Student: The target is an archaeal lipoate--protein ligase: MEQKNGILSAEYKVKGGKLLRCTLRLDNDVISSIKITGDFFMYPEEKIESLEKILTDVEMSEEKVRRKINDFFNSNVQVVGAGSEDFVKLIMSVSSD

The starting minibinder is: MKKKIFIGRLPFKDEDGNWRTAIAKIYVENGEVKEVKLRYDKPLTEKEKKKVEEKAEEMVERVKKLLENQ

Predicted complex (target, then binder):
Amino acid sequence: MEQKNGILSAEYKVKGGKLLRCTLRLDNDVISSIKITGDFFMYPEEKIESLEKILTDVEMSEEKVRRKINDFFNSNVQVVGAGSEDFVKLIMSVSSD
Amino acid sequence: MKKKIFIGRLPFKDEDGNWRTAIAKIYVENGEVKEVKLRYDKPLTEKEKKKVEEKAEEMVERVKKLLENQ
């Protein structure tokens, strides 16, 4: 995949028709910032920022993104409405418009 | 006795077609939903409020199901 730069976004439909969205900035295929929203709830509440932080400064590859997300889901967190693979697919589907 | 707060950043389109986010918190005590609070950066129209509340209600039901299985 060619190296990507700039602001990218994605929308991803989870089973049951619920929406996930993200907007991220790539600098030479590295995520320099990311915001995630969606039809999900997270406990404990501070973990929602942790998900974004753990993905910051990560190379935009499926393997690396999946590893970070799996590590997040293996921590003390409960997520309602979406699973780890939903976030992986969301992030890997970003595109410029 | 356990108190939990579930947080969501719920996306919705405003009446101008722009994406906005409502912050939703679900307050749980001893496995039971006690309160749901929504927060917005700017006032919502009645249409926008209805959309966000319906979305939040559906998500609260999913949290209730999770709590039943714990």
């Amino acid at each position: 995949m060619e190296q990507k730069n700039g602001i990218l976004s994605a929308e991803y439909k989870v089973k049951g028709g619920k929406l996930l969205r993200c907007t991220l900035r790539l600098d030479n295929d590295v995520i320099s910032s990311i915001k995630i929203t969606g039809d999900f709830f997270m406990y404990p509440e501070e973990k929602i920022e942790s998900l974004e932080k753990i993905l910051t400064d990560v190379e935009m590859s499926e393997e690396k993104v999946r590893r970070k997300i799996n590590d997040f889901f293996n921590s003390n967190v409960q997520v309602v409405g979406a699973g780890s693979e939903d976030f992986v697919k969301l992030i890997m589907s970003v595109s410029s418009d | 006795m356990k108190k939990k707060i579930f947080i969501g950043r719920l996306p919705f389109k405003d009446e101008d077609g722009n994406w906005r986010t409502a912050i939703a918190k679900i307050y749980v005590e001893n496995g039971e939903v006690k309160e749901v609070k929504l927060r917005y950066d700017k006032p919502l129209t009645e249409k926008e409020k209805k959309k966000v509340e319906e979305k939040a209600e559906e998500m609260v039901e999913r949290v209730k199901k999770l709590l039943e299985n714990q």

Tutor: All the structures and binding effects we discuss come from computer prediction, not laboratory measurement.

Student: In the binder's helix, L66 only grazes the target's Q78 and V80. Verdict on L66→I?

Tutor: Neutral, by prediction. Isoleucine rests against V80, but exchanging these similar hydrophobic side chains seems to matter little. The starting design remains the parent.

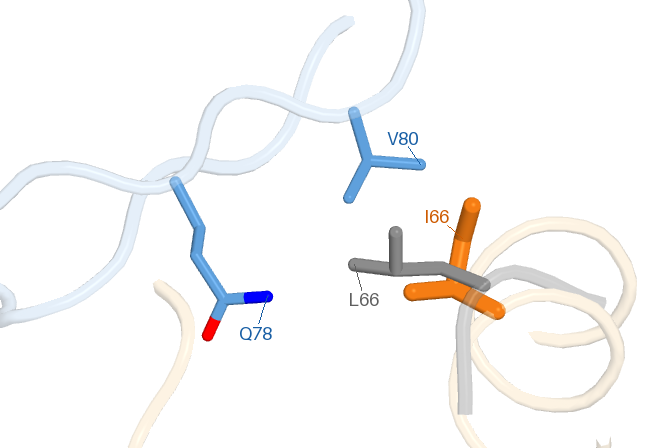
L66→I beside Q78 and V80, with the old side chain gray, the new one orange and target residues blue. In every panel, a dashed line is a polar contact in that particular model; the text follows the consensus of the predictions, so the two can differ.

Student: Next come K4→Q in the first strand and A22→V in the second. K4 lies against the target's Y43, while A22 has no steady target contact. Is my colleague right that this variant binds more poorly than the parent?

Tutor: No, it is predicted to bind more strongly, and becomes the parent. Q4 still meets Y43, and V22 makes no lasting contact either. The contacts don't explain the gain, and neither change can be credited alone.

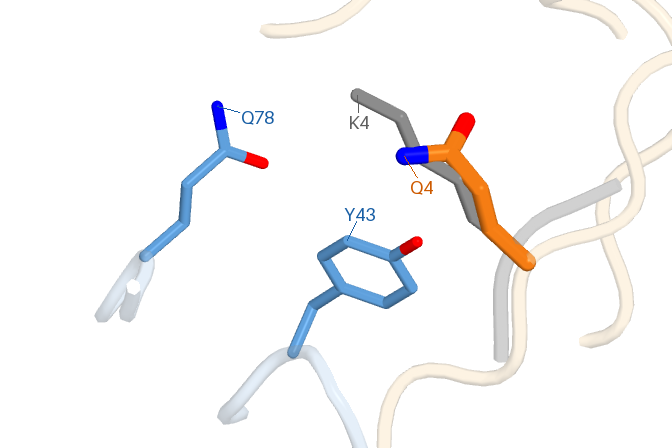
K4→Q with the target's Y43 and Q78.

Student: A24, in the second strand, touches the target's F41. Does A24→K bind less or more avidly than the parent?

Tutor: Far less avidly, in the model. Lysine still reaches F41, but a long, charged side chain probably fits poorly where a methyl group meets that ring.

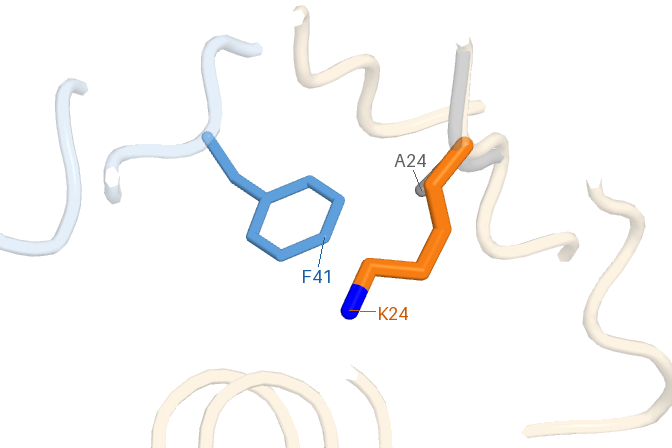
A24→K with the target's F41.

Student: P11, in the first strand, sits against the target's R21, T37 and G38. Verdict on P11→Y?

Tutor: Strongly detrimental, as predicted. Tyrosine contacts the target's L19 and hydrogen-bonds to R21, but leaves T37 and G38. The compact proline likely fits that stretch better.

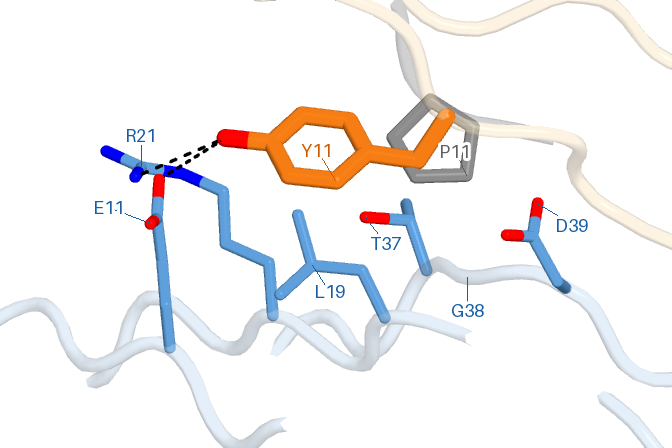
P11→Y with the target's E11, L19, R21, T37, G38 and D39.

Student: The binder's last residue, Q70, hydrogen-bonds to the target's Q78. Does Q70→Y weaken binding, as my colleague thinks?

Tutor: Yes, the prediction agrees. Tyrosine only brushes Q78, so the loss plausibly comes from giving up the hydrogen bond between the two amides.

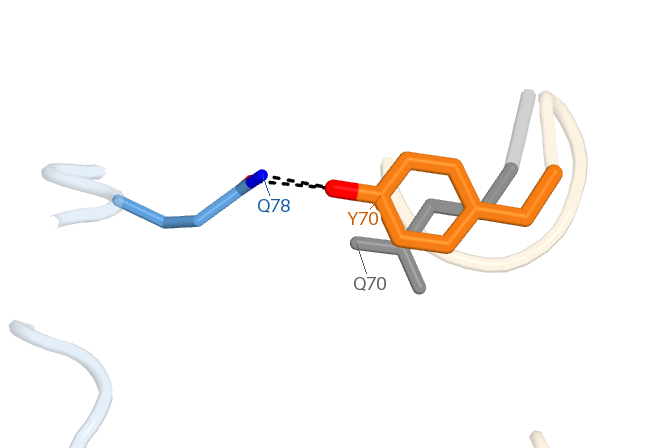
Q70→Y with the target's Q78.

Student: R62, in the helix, touches the target's V80 and lies near its similarly charged K18. Is R62→V less or more avid?

Tutor: About equally avid, by computation, so the parent stays. Valine keeps the V80 contact and removes the like charge, but the binder's E58 loses its salt bridge to K18. Those effects may cancel.

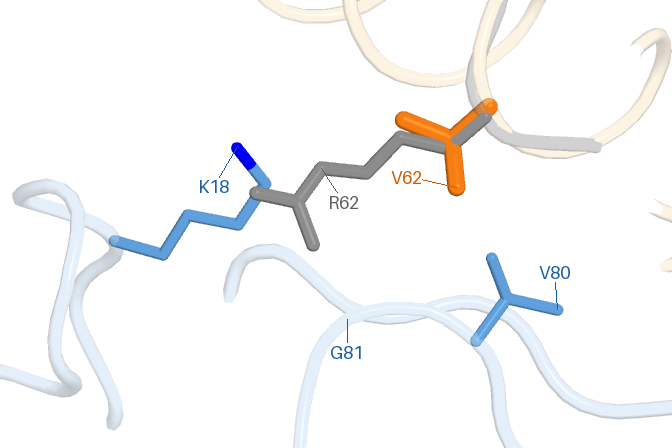
R62→V with the target's K18, V80 and G81.

Student: Q4 lies against the target's Y43, and K25, in the second strand, forms a salt bridge with its E45. Verdict on Q4→Y with K25→R?

Tutor: Detrimental, the model says. Y4 still meets Y43 and R25 still pairs with E45, so the contacts offer no clear cause, and either change could be responsible.

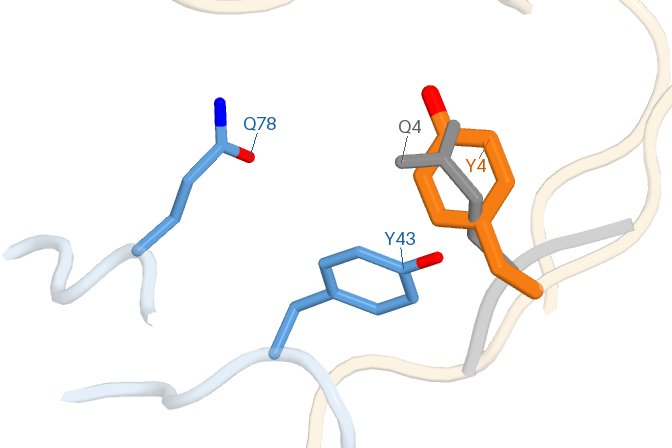
Q4→Y with the target's Y43 and Q78.

Student: G8, in the first strand, makes only slight contact with the target's F40 and F41. My colleague expects G8→Y to bind more poorly. Is that so?

Tutor: Yes, far more poorly in the prediction. Tyrosine presses against the target's D39, F40 and F41, but the binder loses I7's backbone hydrogen bond to M42, A24's contact with F41 and K25's salt bridge to E45. Despite new contacts elsewhere, the ring seems to wedge the paired strands apart.

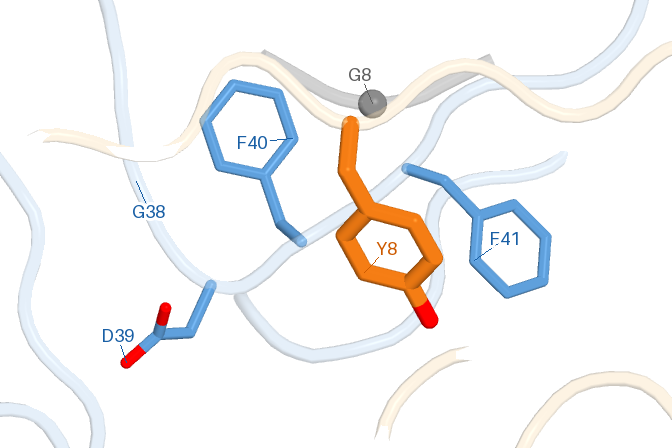
G8→Y with the target's G38, D39, F40 and F41.

Student: Next door, R9 touches the target's T37 and I48, forms a backbone hydrogen bond with G38 and a salt bridge with E52, and lies near the positive K35. Does R9→S bind less or more avidly?

Tutor: Much less avidly, as modelled. Serine keeps T37 and the backbone bond but reaches neither I48 nor E52. Arginine's length and charge apparently outweigh any repulsion from K35.

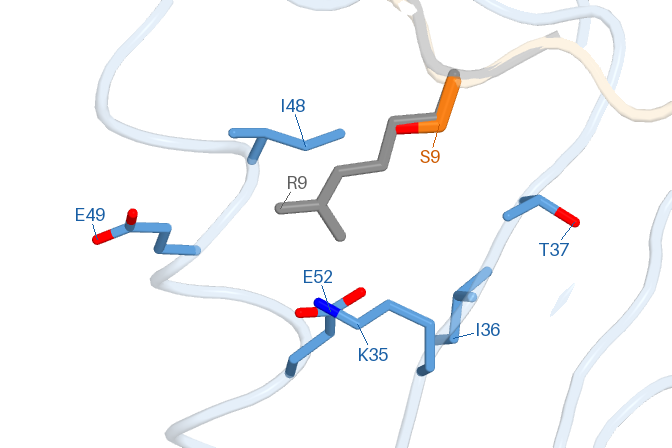
R9→S with the target's K35, I36, T37, I48, E49 and E52.

Student: The parent keeps R9 and those contacts, and its L10 skims the target from G38 to F41. Verdict on R9→P with L10→F?

Tutor: Predicted to be strongly detrimental. P9 touches T37, F40 and I48 and retains a backbone bond to G38, but has no charge for E52. F10 only grazes G38, and the binder's A24, M59 and V63 each lose a hydrophobic contact. The blame can't be divided between the changes.

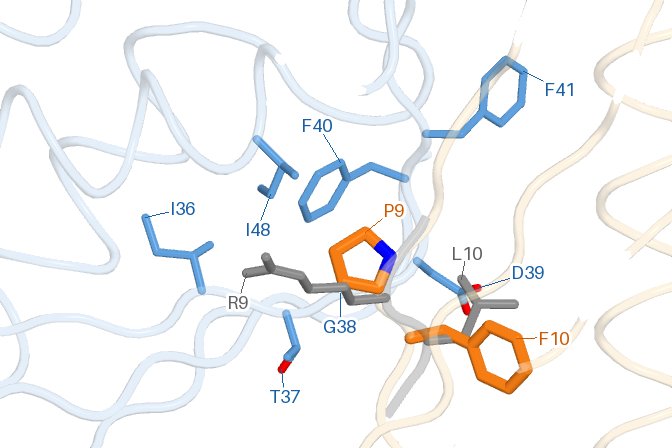
R9→P and L10→F with the target's I36, T37, G38, D39, F40, F41 and I48.

Student: And R9→V alone, replacing the arginine that spans T37, I48 and E52? Is my colleague right to expect poorer binding?

Tutor: Yes, the predicted binding is far poorer. The model can't place this binder reliably, so there are no new contacts to describe. Like serine and proline, valine lacks the reach and charge this site appears to need.

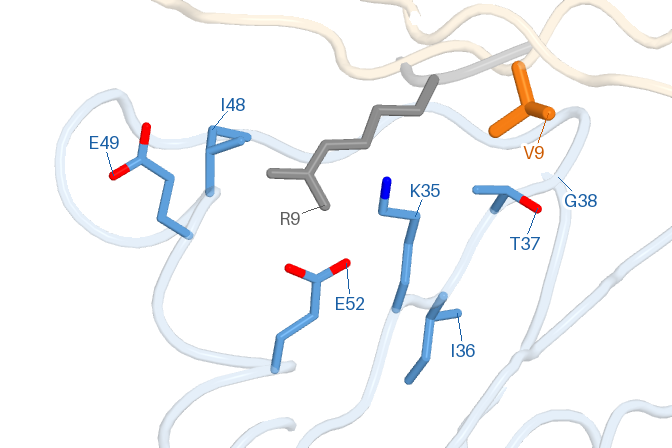
R9→V with the target's K35, I36, T37, G38, I48, E49 and E52.

Student: Back to Q4, against the target's Y43. Is Q4→I less or more avid?

Tutor: Less avid, by prediction, although isoleucine also touches Y43. Together with the tyrosine variant, this hints that a flexible polar side chain suits the position, but the contacts don't show why.

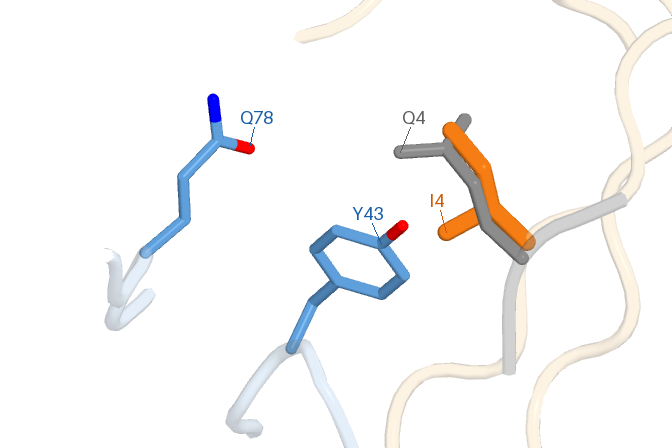
Q4→I with the target's Y43 and Q78.

Student: I26, in the second strand, rests on the target's F41. Verdict on I26→M?

Tutor: Neutral in the model, so the parent is unchanged. Methionine keeps the F41 contact, suggesting that either hydrophobic shape serves.

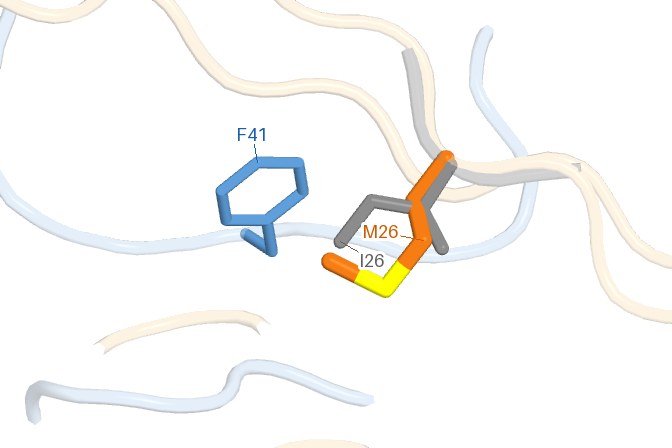
I26→M with the target's F41.

Student: V63, in the helix, sits against the target's V80. My colleague thinks V63→R binds more poorly. True?

Tutor: Yes, that is the computed result. Arginine keeps V80 and adds a hydrogen bond to the target's Q78, but this may not repay the cost of putting a bulky charge beside a hydrophobic patch.

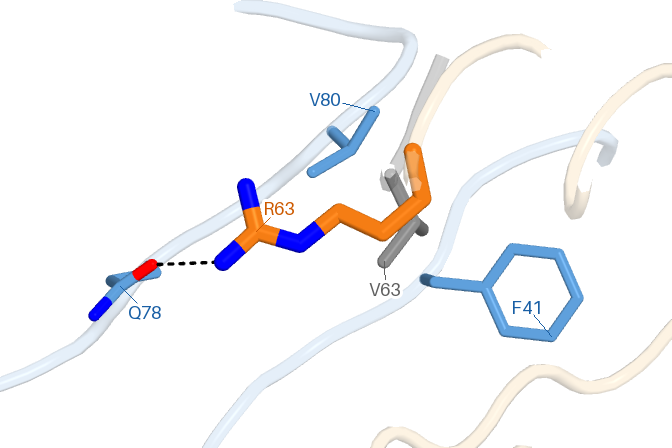
V63→R with the target's F41, Q78 and V80.

Student: I7, in the first strand, has a backbone hydrogen bond to the target's M42 and touches E45 and I48. Does I7→K bind less or more avidly?

Tutor: More avidly, the model predicts, and it becomes the parent. Lysine preserves those contacts and adds a salt bridge to the target's E49. The binder's R9 now pairs with E49 too, and hydrogen-bonds to the backbone of I36. Lysine likely suits this acidic helix because its carbon chain covers I48 while its tip supplies charge.

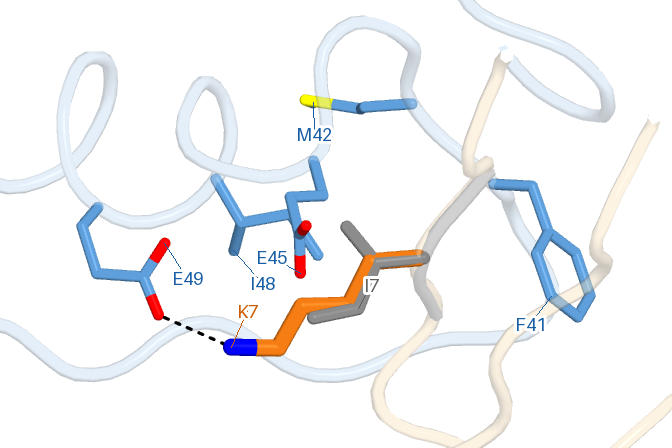
I7→K with the target's F41, M42, E45, I48 and E49.

Student: In this parent, L66 lies against the target's Q78. Verdict on L66→H?

Tutor: Predicted to be beneficial, so it is carried forward. Histidine hydrogen-bonds to Q78 and touches both Q78 and V80, while the binder's L10 and V63 gain contact with F41. A ring that can both pack and hydrogen-bond may offer what leucine and isoleucine cannot.

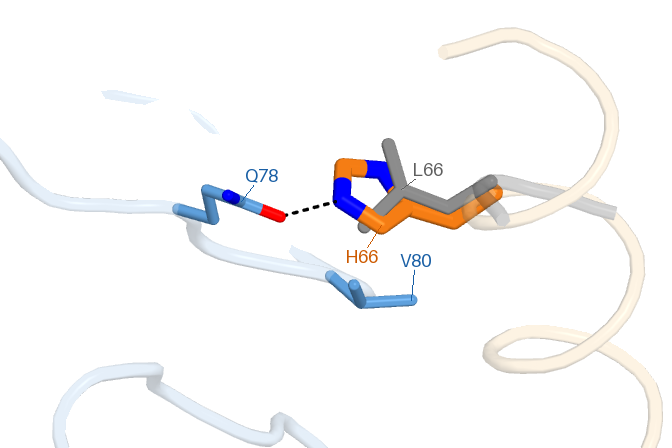
L66→H with the target's Q78 and V80.

Student: Which design is best overall?

Tutor: This last one, carrying K4→Q, I7→K, A22→V and L66→H. It is predicted to bind far better than the start, with a confidently modelled interface: MKKQIFKGRLPFKDEDGNWRTVIAKIYVENGEVKEVKLRYDKPLTEKEKKKVEEKAEEMVERVKKHLENQ

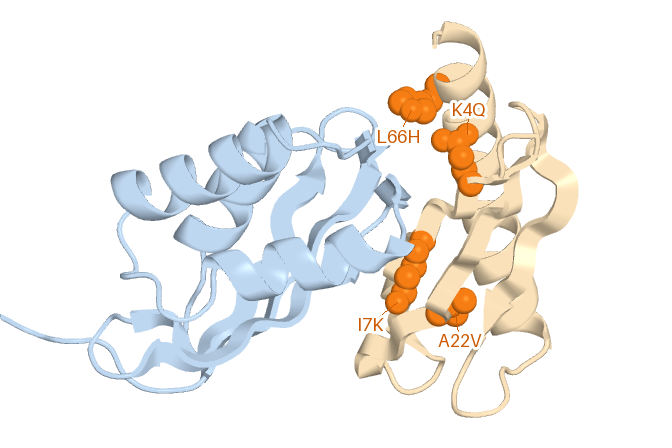
The final complex, with the target pale blue, the binder pale orange and side chains that differ from the start as orange spheres.

Student: So what does this target want from a binder?

Tutor: The predictions favor a strand that pairs with the target's backbone at G38 and M42. Long, positive side chains at binder positions 7 and 9 cover the target's I48 and reach E49 and E52, with K25 meeting E45. Glycine at 8 and proline at 11 appear to keep the fit close.

Around the target's F41 and V80, they favor hydrophobic side chains: small at 24, isoleucine or methionine at 26, and valine at 63. Toward its Q78, they favor the hydrogen-bonding H66 and Q70, and against its Y43, glutamine at 4 over isoleucine. Position 62 accepts arginine or valine.

They disfavor losing R9, putting tyrosine at 8, 11 or 70, and placing long, charged side chains at 24 or 63, even when the change adds a contact.